# Designing a nanobody against a YlxR domain protein

Our target is a YlxR domain-containing protein, or possibly just one domain of it. The site we are looking at is a helical surface, where nonpolar side chains lie among charged and polar ones.

Here is the target: MPKQRKIPLRKCIACQESTEKKGLFRIVRSPEGEVFLDLTGKKNGRGAYLSKKAECIQKAKNKNLLSRHLGVTVPDHVFDEMIAYLETHPSNDQ

And here is our starting binder, a nanobody: EVQLLESGGGEVQPGGSLRLSCAASGFTDVINIMSWYRQAPGKQREWVSTIISSGTTYYAESVKGRFTISRDNAKNTLYLQMSSLRAEDTAVYYCAKFNLNSGSLDLSLRYYWGQGTLVTVKP

Folding the sequences together gives this model.
């Protein structure tokens, strides 16, 4: 029996850092081929992860990282939704 | 080169309406996320509303049901229709566009900003 639970980590495809899923967007290619932002973490399909940071979203867009990783064209609104999320959930670190 | 120019500010009575405009030029990217922010004297700049390329809109809780963001893509112009205005809405209103080329942690450098337009709601 495992003696303790380990928190699952996922790697951001832009910055390559591994972190808890709470710090990451999950972008999903469904079995039907549809691509969307999965805020629940439970939608069916192949997932790619990006840190919830403007710089990682920017890099993924500029270098086409999501389309390469998922094997399909990722619509612009997926990037827009991630950026809009950051505006509605600002960091308190400042 | 990149330019955002706000207009439509002014003085208004409580309960009144104003429509702000923001003319945009010099952008070459296909990302079309535009926002309104505002800053009252002595306070931090705060987010008001955002519209994204699909036409989906987002609002701060303090303005929901009173303000409407919209866009005319043919004129490259962003609008904010403000209704039921209150004294606490008094601020300089800024048009903003997300700057994909900035990696800065400073919010003011992550966006292109207009010069602002003053809205005053009289007591």

Every structure and every effect on binding here comes from a prediction model, so take them as plausible estimates rather than measurements. Residues are numbered sequentially along each chain, not by an antibody scheme.

At the start, the binder's Ser35, Tyr37, Thr50 and Tyr111 hydrogen-bond to the target's Glu87. Its three binding loops, CDR1, CDR2 and CDR3, also reach target residues including Gln58, Asp80 and Ile83. All changes are made to the binder, and each design is built on and compared with the best so far, which I call the baseline.

## Valine in place of Ile33

Ile33, in CDR1, rests against the target's Asp80 and Ile83. In simulations of the complex, the valine variant is predicted to bind more favorably than the start, and it becomes our baseline.

Valine keeps the same partners, while CDR3 gains contacts with the target's Gln58 and Ala54. Trimming one carbon may let the binder settle more closely.

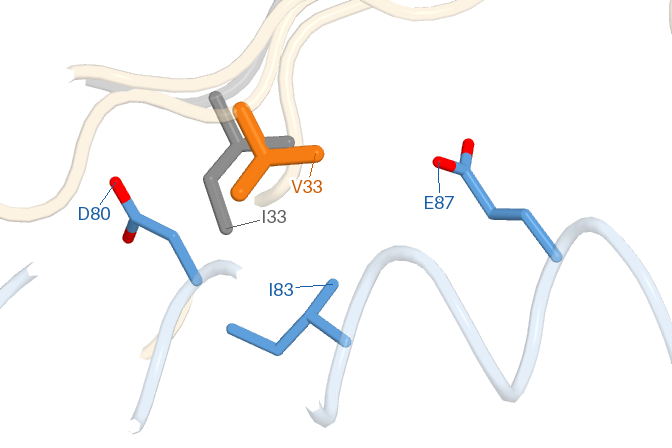
Valine in place of Ile33 near the target's Asp80, Ile83 and Glu87, with the old side chain gray, the new one orange and target residues blue. In every panel, a dashed line is a polar contact in that particular model; some don't hold up in repeat predictions, and the text doesn't count them.

## Asparagine in place of Leu100, lysine in place of Ser102

Both CDR3 residues make backbone hydrogen bonds to the target's Gln58, and Leu100 also leans on that glutamine and the target's Lys61. This pair of changes is likely a wash, so the baseline stays.

Asn100 keeps its hydrogen bond but loses the packing, and Lys102 only grazes Gln58. New contacts may compensate: the binder's Val30 meets Lys61, and its Asn99 backbone bonds to Gln58.

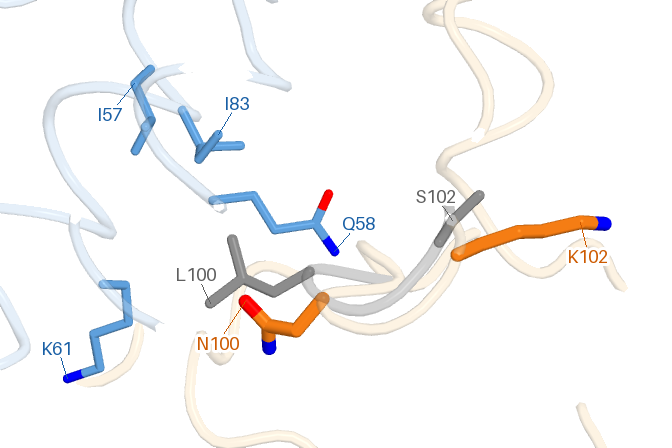
Asparagine in place of Leu100 and lysine in place of Ser102, with the target's Ile57, Gln58, Lys61 and Ile83.

## Isoleucine in place of Leu105, phenylalanine in place of Leu107

Further along CDR3, Leu105 just brushes the target's Glu55, and Leu107 the target's Ala54. If these changes are made, binding is predicted to be far better, and we carry both forward.

Ile105 has no lasting contact, but Phe107 lies against the target's Ala54, Leu86 and Glu87. The ring plausibly fills space that leucine leaves open, though this design cannot separate the two changes.

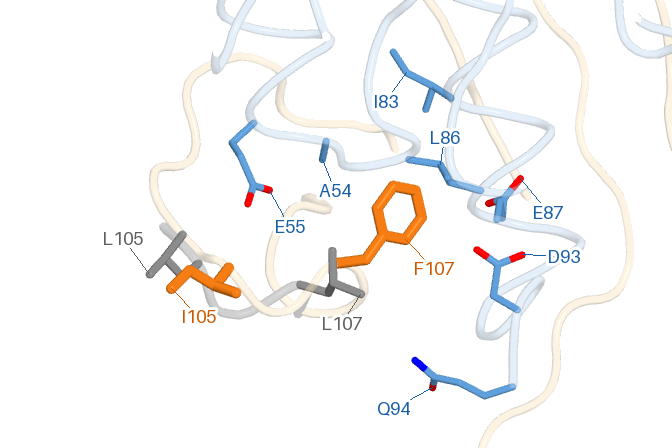
Isoleucine in place of Leu105 and phenylalanine in place of Leu107, with target residues including Ala54, Glu55, Leu86 and Glu87.

## Histidine in place of Ile52

Now to CDR2, where Ile52 sits against the target's Asp80 and Glu81. With histidine, the binder is predicted to grip far worse, and we keep isoleucine.

The model cannot place this variant reliably, so we have no contacts to read. Perhaps a flat, polar ring fits poorly where a branched hydrocarbon sits.

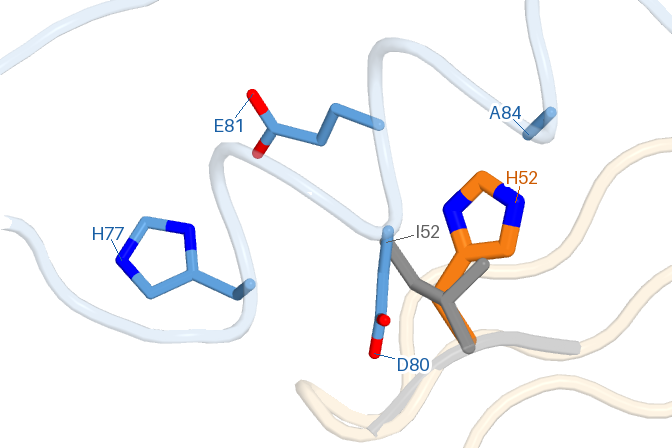
Histidine in place of Ile52, overlaid on the baseline's pose, with the target's His77, Asp80, Glu81 and Ala84.

## Lysine in place of Thr50, asparagine in place of Tyr111

Thr50 in CDR2 and Tyr111 in CDR3 both hydrogen-bond to the target's Glu87, and the tyrosine also presses against it. The model suggests that these changes leave affinity far lower, so neither is kept.

Asn111 has no steady partner. Lys50 forms a salt bridge with Glu87 and hydrogen-bonds to the target's Thr88 and the backbone of its Ala84, yet the binder's Trp47, Tyr58 and Arg110 all lose some packing. The long lysine may crowd the interface, but either change could be responsible.

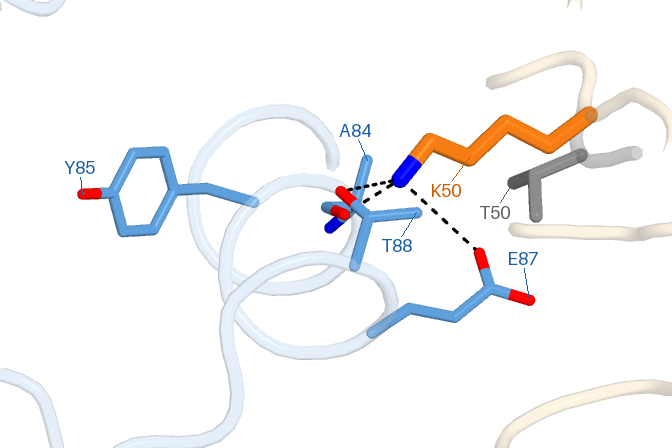
Lysine in place of Thr50, with the target's Ala84, Tyr85, Glu87 and Thr88.

## Serine in place of Leu100

In CDR3, Leu100 lies against the target's Gln58 and Lys61, with its backbone bonded to the glutamine. Given serine here, the binder is expected to bind less strongly, and leucine stays.

The backbone bond survives, but the packing goes, and the binder's Phe107 loses the target's Ala54 and Leu86. A new salt bridge from the binder's Arg110 to the target's Glu55 apparently cannot make up for that. Serine may be too small, whereas the asparagine tolerated in the earlier pair is nearer leucine's size.

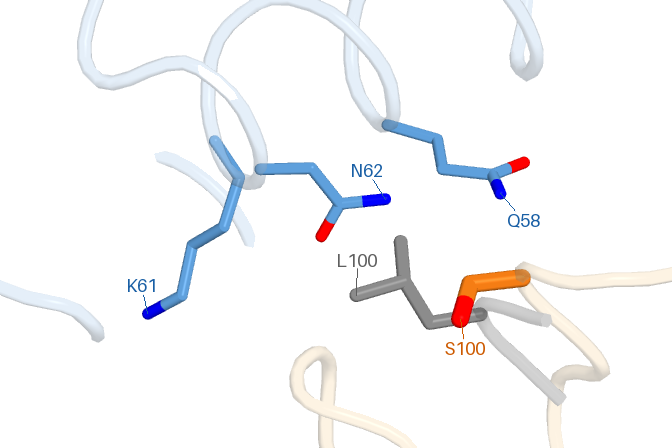
Serine in place of Leu100, with the target's Gln58, Lys61 and Asn62.

## Isoleucine in place of Arg110

Arg110, in CDR3, rests on the target's Ala54 and hydrogen-bonds to the target's Gln58. In simulations, the isoleucine variant is predicted to bind far less favorably than the baseline, and we set it aside.

Isoleucine still meets Ala54, but its side chain cannot hydrogen-bond. That suggests arginine's long reach and polar tip matter here.

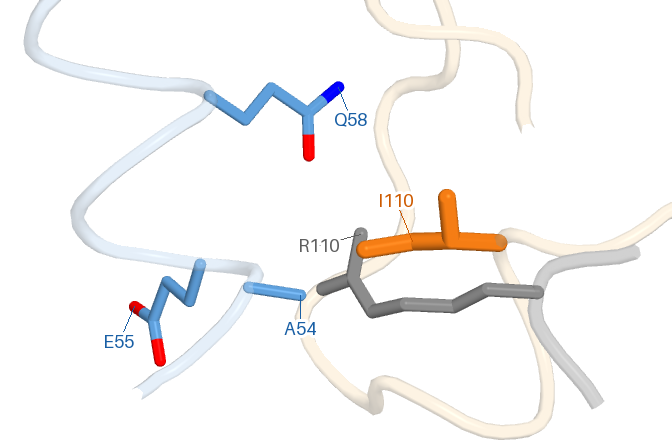
Isoleucine in place of Arg110, with the target's Ala54, Glu55 and Gln58.

## Leucine in place of Tyr58, valine in place of Phe107

The binder's Tyr58, in CDR2, touches the target's Ala84, while Phe107 in CDR3 covers the target's Ala54, Leu86 and Glu87. This pair is likely a large setback, and the baseline stands.

Leu58 still reaches Ala84, but Val107 makes no stable contact. Losing the ring at 107 is a plausible cause, although the change at 58 may contribute too.

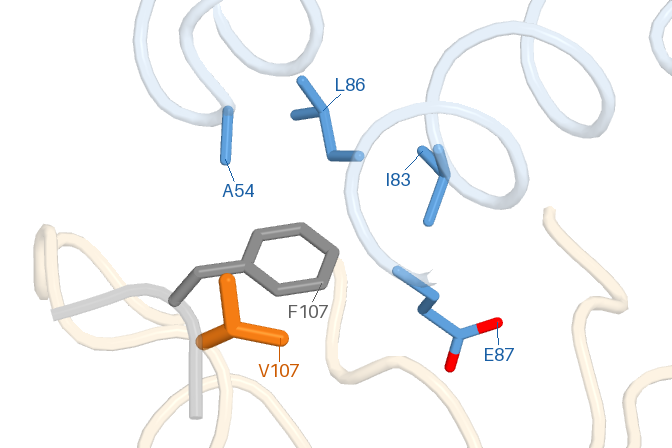
Valine in place of Phe107, with the target's Ala54, Ile83, Leu86 and Glu87.

## Valine in place of Ser53

Ser53, in CDR2, hydrogen-bonds to the target's Asp80 through both backbone and side chain. If valine goes in, binding is likely to be poorer, so serine remains.

Valine keeps the backbone bond and nestles against the target's His77 and Asp80. That packing presumably does not repay the loss of a hydroxyl beside a charged carboxylate.

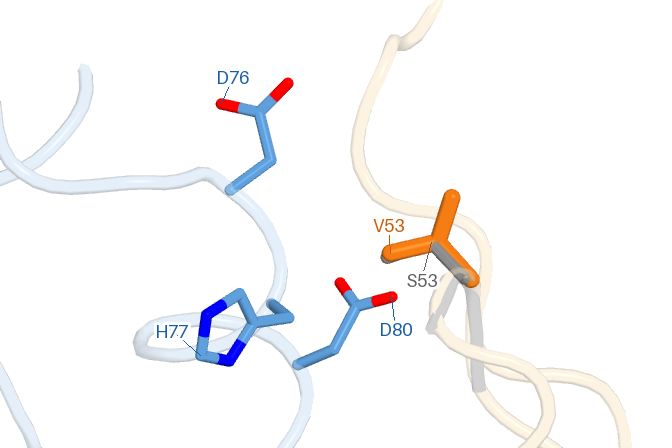
Valine in place of Ser53, with the target's Asp76, His77 and Asp80.

## Methionine in place of Ile52

We return to Ile52 in CDR2, lying across the target's Asp80 and Glu81. With methionine, the modelled grip is far worse, and the change is dropped.

No trustworthy pose emerges to explain this. Methionine is also nonpolar, so the position probably depends on shape as well as greasiness.

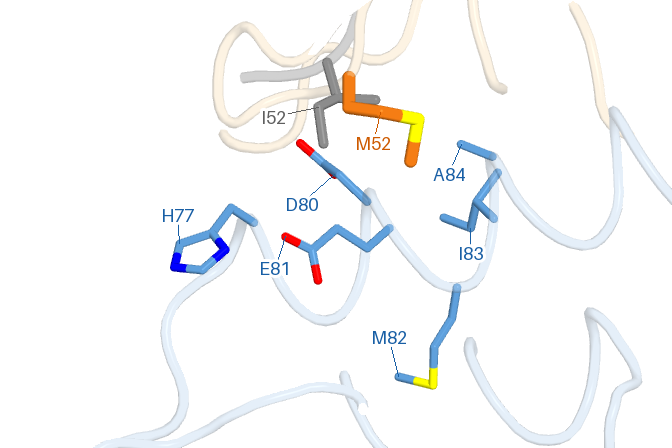
Methionine in place of Ile52, overlaid on the baseline's pose, with target residues including His77, Asp80, Glu81 and Ala84.

## Tyrosine in place of Ser53

Next door, Ser53 offers its backbone and hydroxyl to the target's Asp80. The model suggests that tyrosine leaves affinity lower than before, so we keep the baseline.

Tyrosine only skims Asp80, and the binder's Ser54 loses the target's His77. A hydroxyl on so long a side chain probably overshoots the spot that serine reaches.

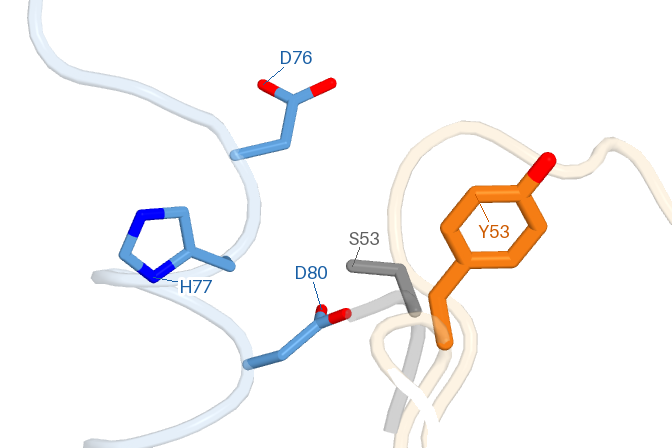
Tyrosine in place of Ser53, with the target's Asp76, His77 and Asp80.

## Lysine in place of Val30

Val30, in CDR1, has only glancing contact with the target's Lys61 and Asp76. Given lysine here, the binder is expected to bind about as strongly, and valine stays.

Lysine just brushes Asp76. The position seems peripheral enough to tolerate the change, even though the binder's Ile31 and Asn32 lose contacts nearby.

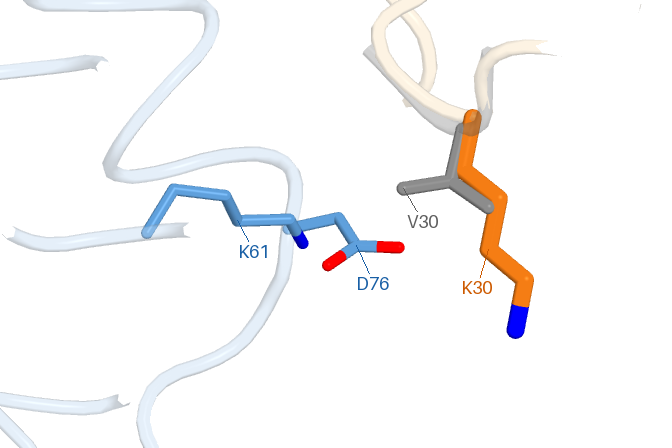
Lysine in place of Val30, with the target's Lys61 and Asp76.

## Asparagine in place of Phe98

Phe98, early in CDR3, presses on the target's Ile83. In simulations, the asparagine variant is predicted to bind far less favorably, and we leave it behind.

Asparagine still touches Ile83, but the binder's Ile31, Asn32 and Tyr37 lose contacts. A small polar amide is probably a poor substitute for a broad ring against this nonpolar side chain.

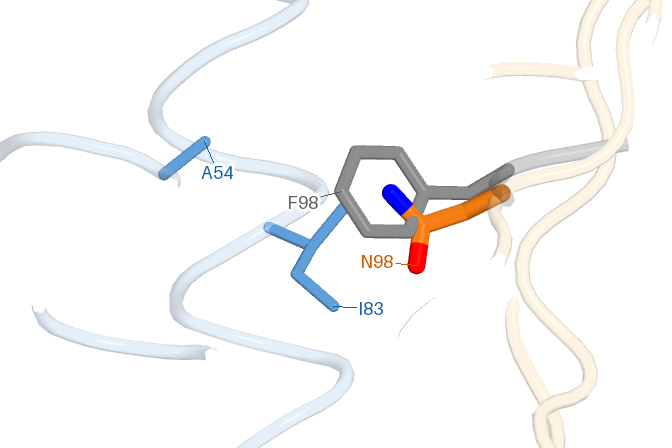
Asparagine in place of Phe98, with the target's Ala54 and Ile83.

## Leucine in place of Tyr111

Tyr111, in CDR3, lies against the target's Glu87 and hydrogen-bonds to it. Leucine here is likely an improvement, and this design becomes the baseline.

Leu111 has no persistent target contact, and the binder's Phe107 loses the target's Ala54, so the contacts do not explain the gain. Perhaps leucine suits the loop's own packing, and Glu87 has partners enough already.

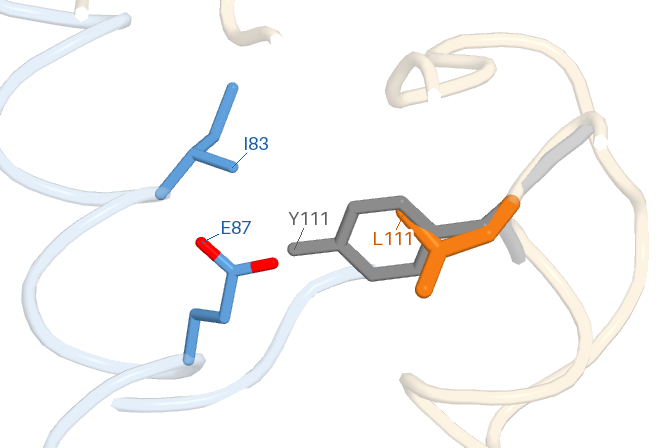
Leucine in place of Tyr111, with the target's Ile83 and Glu87.

## Alanine in place of Phe98

In this baseline, CDR3's Phe98 still rests on the target's Ile83. If alanine replaces it, binding is likely to be far poorer, so the ring stays.

Alanine hardly reaches Ile83. The binder's Leu100 picks up that residue but lets go of the target's Lys61. As with asparagine, the likely problem is lost nonpolar bulk.

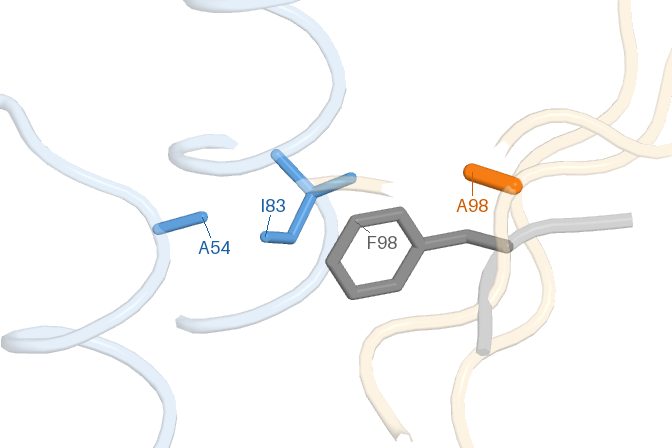
Alanine in place of Phe98, with the target's Ala54 and Ile83.

## Leucine in place of Arg110

Arg110 links CDR3 to the target's Ala54 by packing and to its Gln58 by a hydrogen bond. With leucine, the computed grip is far worse, and we retain arginine.

Leucine only grazes Ala54, the hydrogen bond disappears, and the binder's Leu100 stops packing against Gln58. Like isoleucine, it seems to lack the length and polarity this position needs.

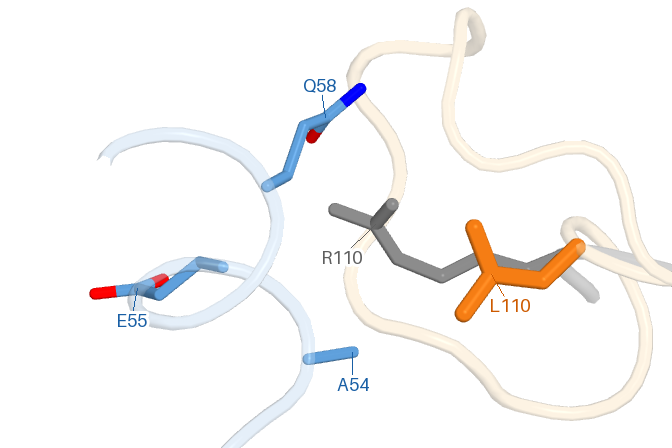
Leucine in place of Arg110, with the target's Ala54, Glu55 and Gln58.

## Leucine in place of Phe107

Phe107, in CDR3, now spans the target's Ile83, Leu86 and Glu87. The model suggests that returning to leucine lowers affinity, so phenylalanine is kept.

Of those partners, leucine holds only Leu86. This change isolates position 107, and it supports the idea that the ring helps by covering more of the helix.

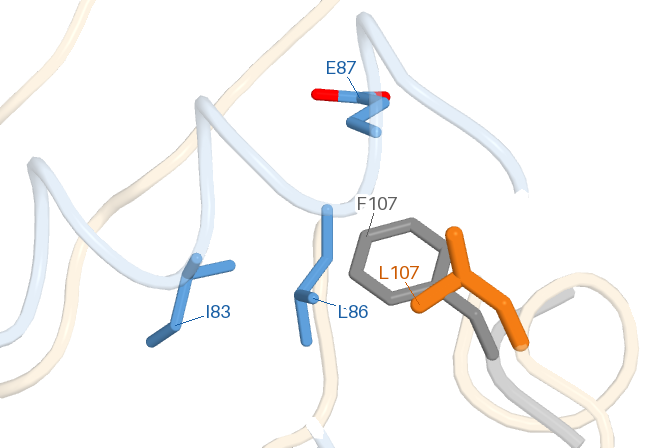
Leucine in place of Phe107, with the target's Ile83, Leu86 and Glu87.

## Serine in place of Ile52

In CDR2, Ile52 still leans on the target's Asp80 and Glu81. Given serine here, the binder is predicted to bind far less strongly, and the baseline holds.

The pose is again too uncertain to interpret. Despite the acidic neighbors, a small hydrogen-bond donor apparently cannot replace isoleucine's branched bulk.

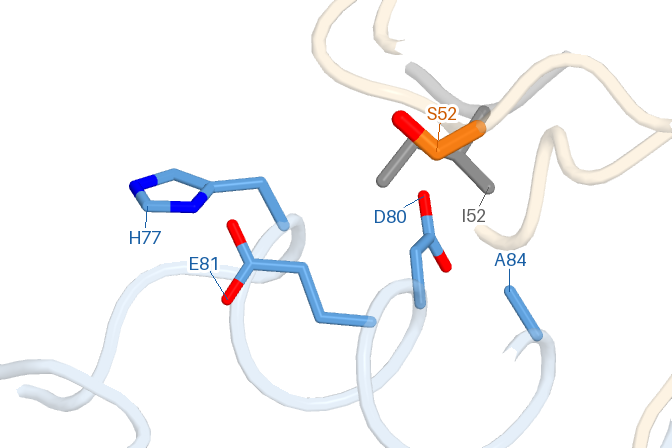
Serine in place of Ile52, overlaid on the baseline's pose, with the target's His77, Asp80, Glu81 and Ala84.

## Serine in place of Leu100, with Leu111 present

In the current baseline, CDR3's Leu100 nestles among the target's Ile57, Gln58 and Lys61. In simulations, the serine variant is predicted to bind far less favorably, and we do not keep it.

Serine touches Gln58 and makes a backbone hydrogen bond to it, but loses Ile57 and Lys61. The binder's Asn101 also loses its hydrogen bond to the target's Asn62. Serine again looks too small, and may cost more now because leucine also reaches Ile57.

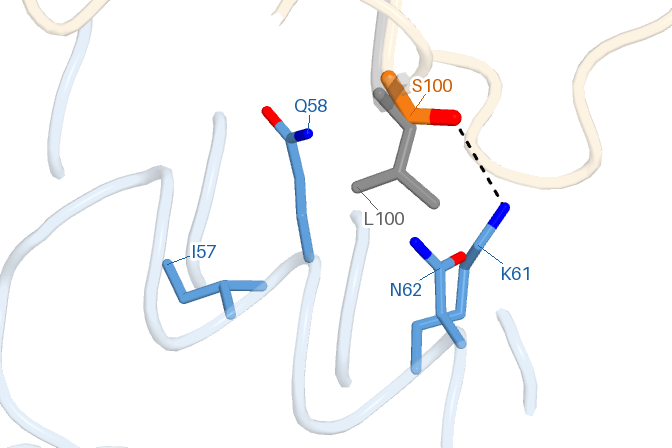
Serine in place of Leu100, with the target's Ile57, Gln58, Lys61 and Asn62.

## The design with Val33, Ile105, Phe107 and Leu111

The best design overall has valine in place of Ile33, isoleucine in place of Leu105, phenylalanine in place of Leu107 and leucine in place of Tyr111. It is predicted to bind far better than the start, and its interface is modelled with confidence.

Here is its sequence: EVQLLESGGGEVQPGGSLRLSCAASGFTDVINVMSWYRQAPGKQREWVSTIISSGTTYYAESVKGRFTISRDNAKNTLYLQMSSLRAEDTAVYYCAKFNLNSGSIDFSLRLYWGQGTLVTVKP

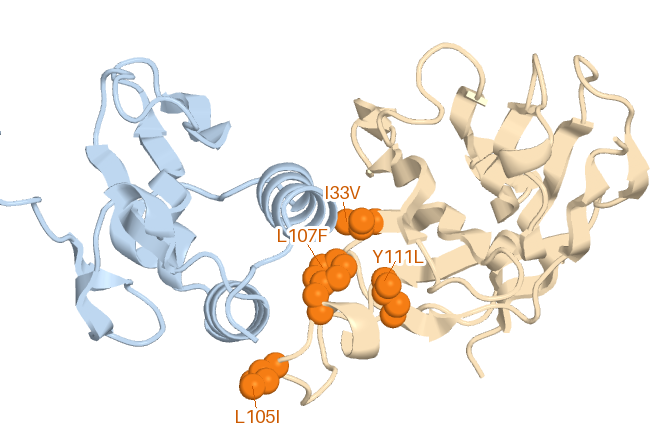
The whole final complex, with the target pale blue, the binder pale orange and the side chains that differ from the start as orange spheres.

## What this target wants from a binder

Around the target's Ile83 and Leu86, the predictions favor broad nonpolar cover: phenylalanine at binder positions 98 and 107, with a compact valine at 33. Along the target's Ala54 to Lys61, they favor a side chain of leucine's size at binder position 100, and arginine at 110 to hydrogen-bond to the target's Gln58.

At the target's Asp80, they favor a close fit from the binder's branched Ile52 and small, hydroxyl-bearing Ser53. The target's Glu87 stays hydrogen-bonded to the binder's Ser35, Tyr37 and Thr50, while at binder position 111 leucine is preferred to a tyrosine that also bonds there.

The changes to avoid, by these predictions, are shrinking the binder's rings at 98 and 107, putting serine at 100, trading Ser53 for something bulkier or Arg110 for a hydrocarbon, and replacing Ile52, even with nonpolar methionine. And a new salt bridge is no guarantee of better predicted binding when packing is lost elsewhere.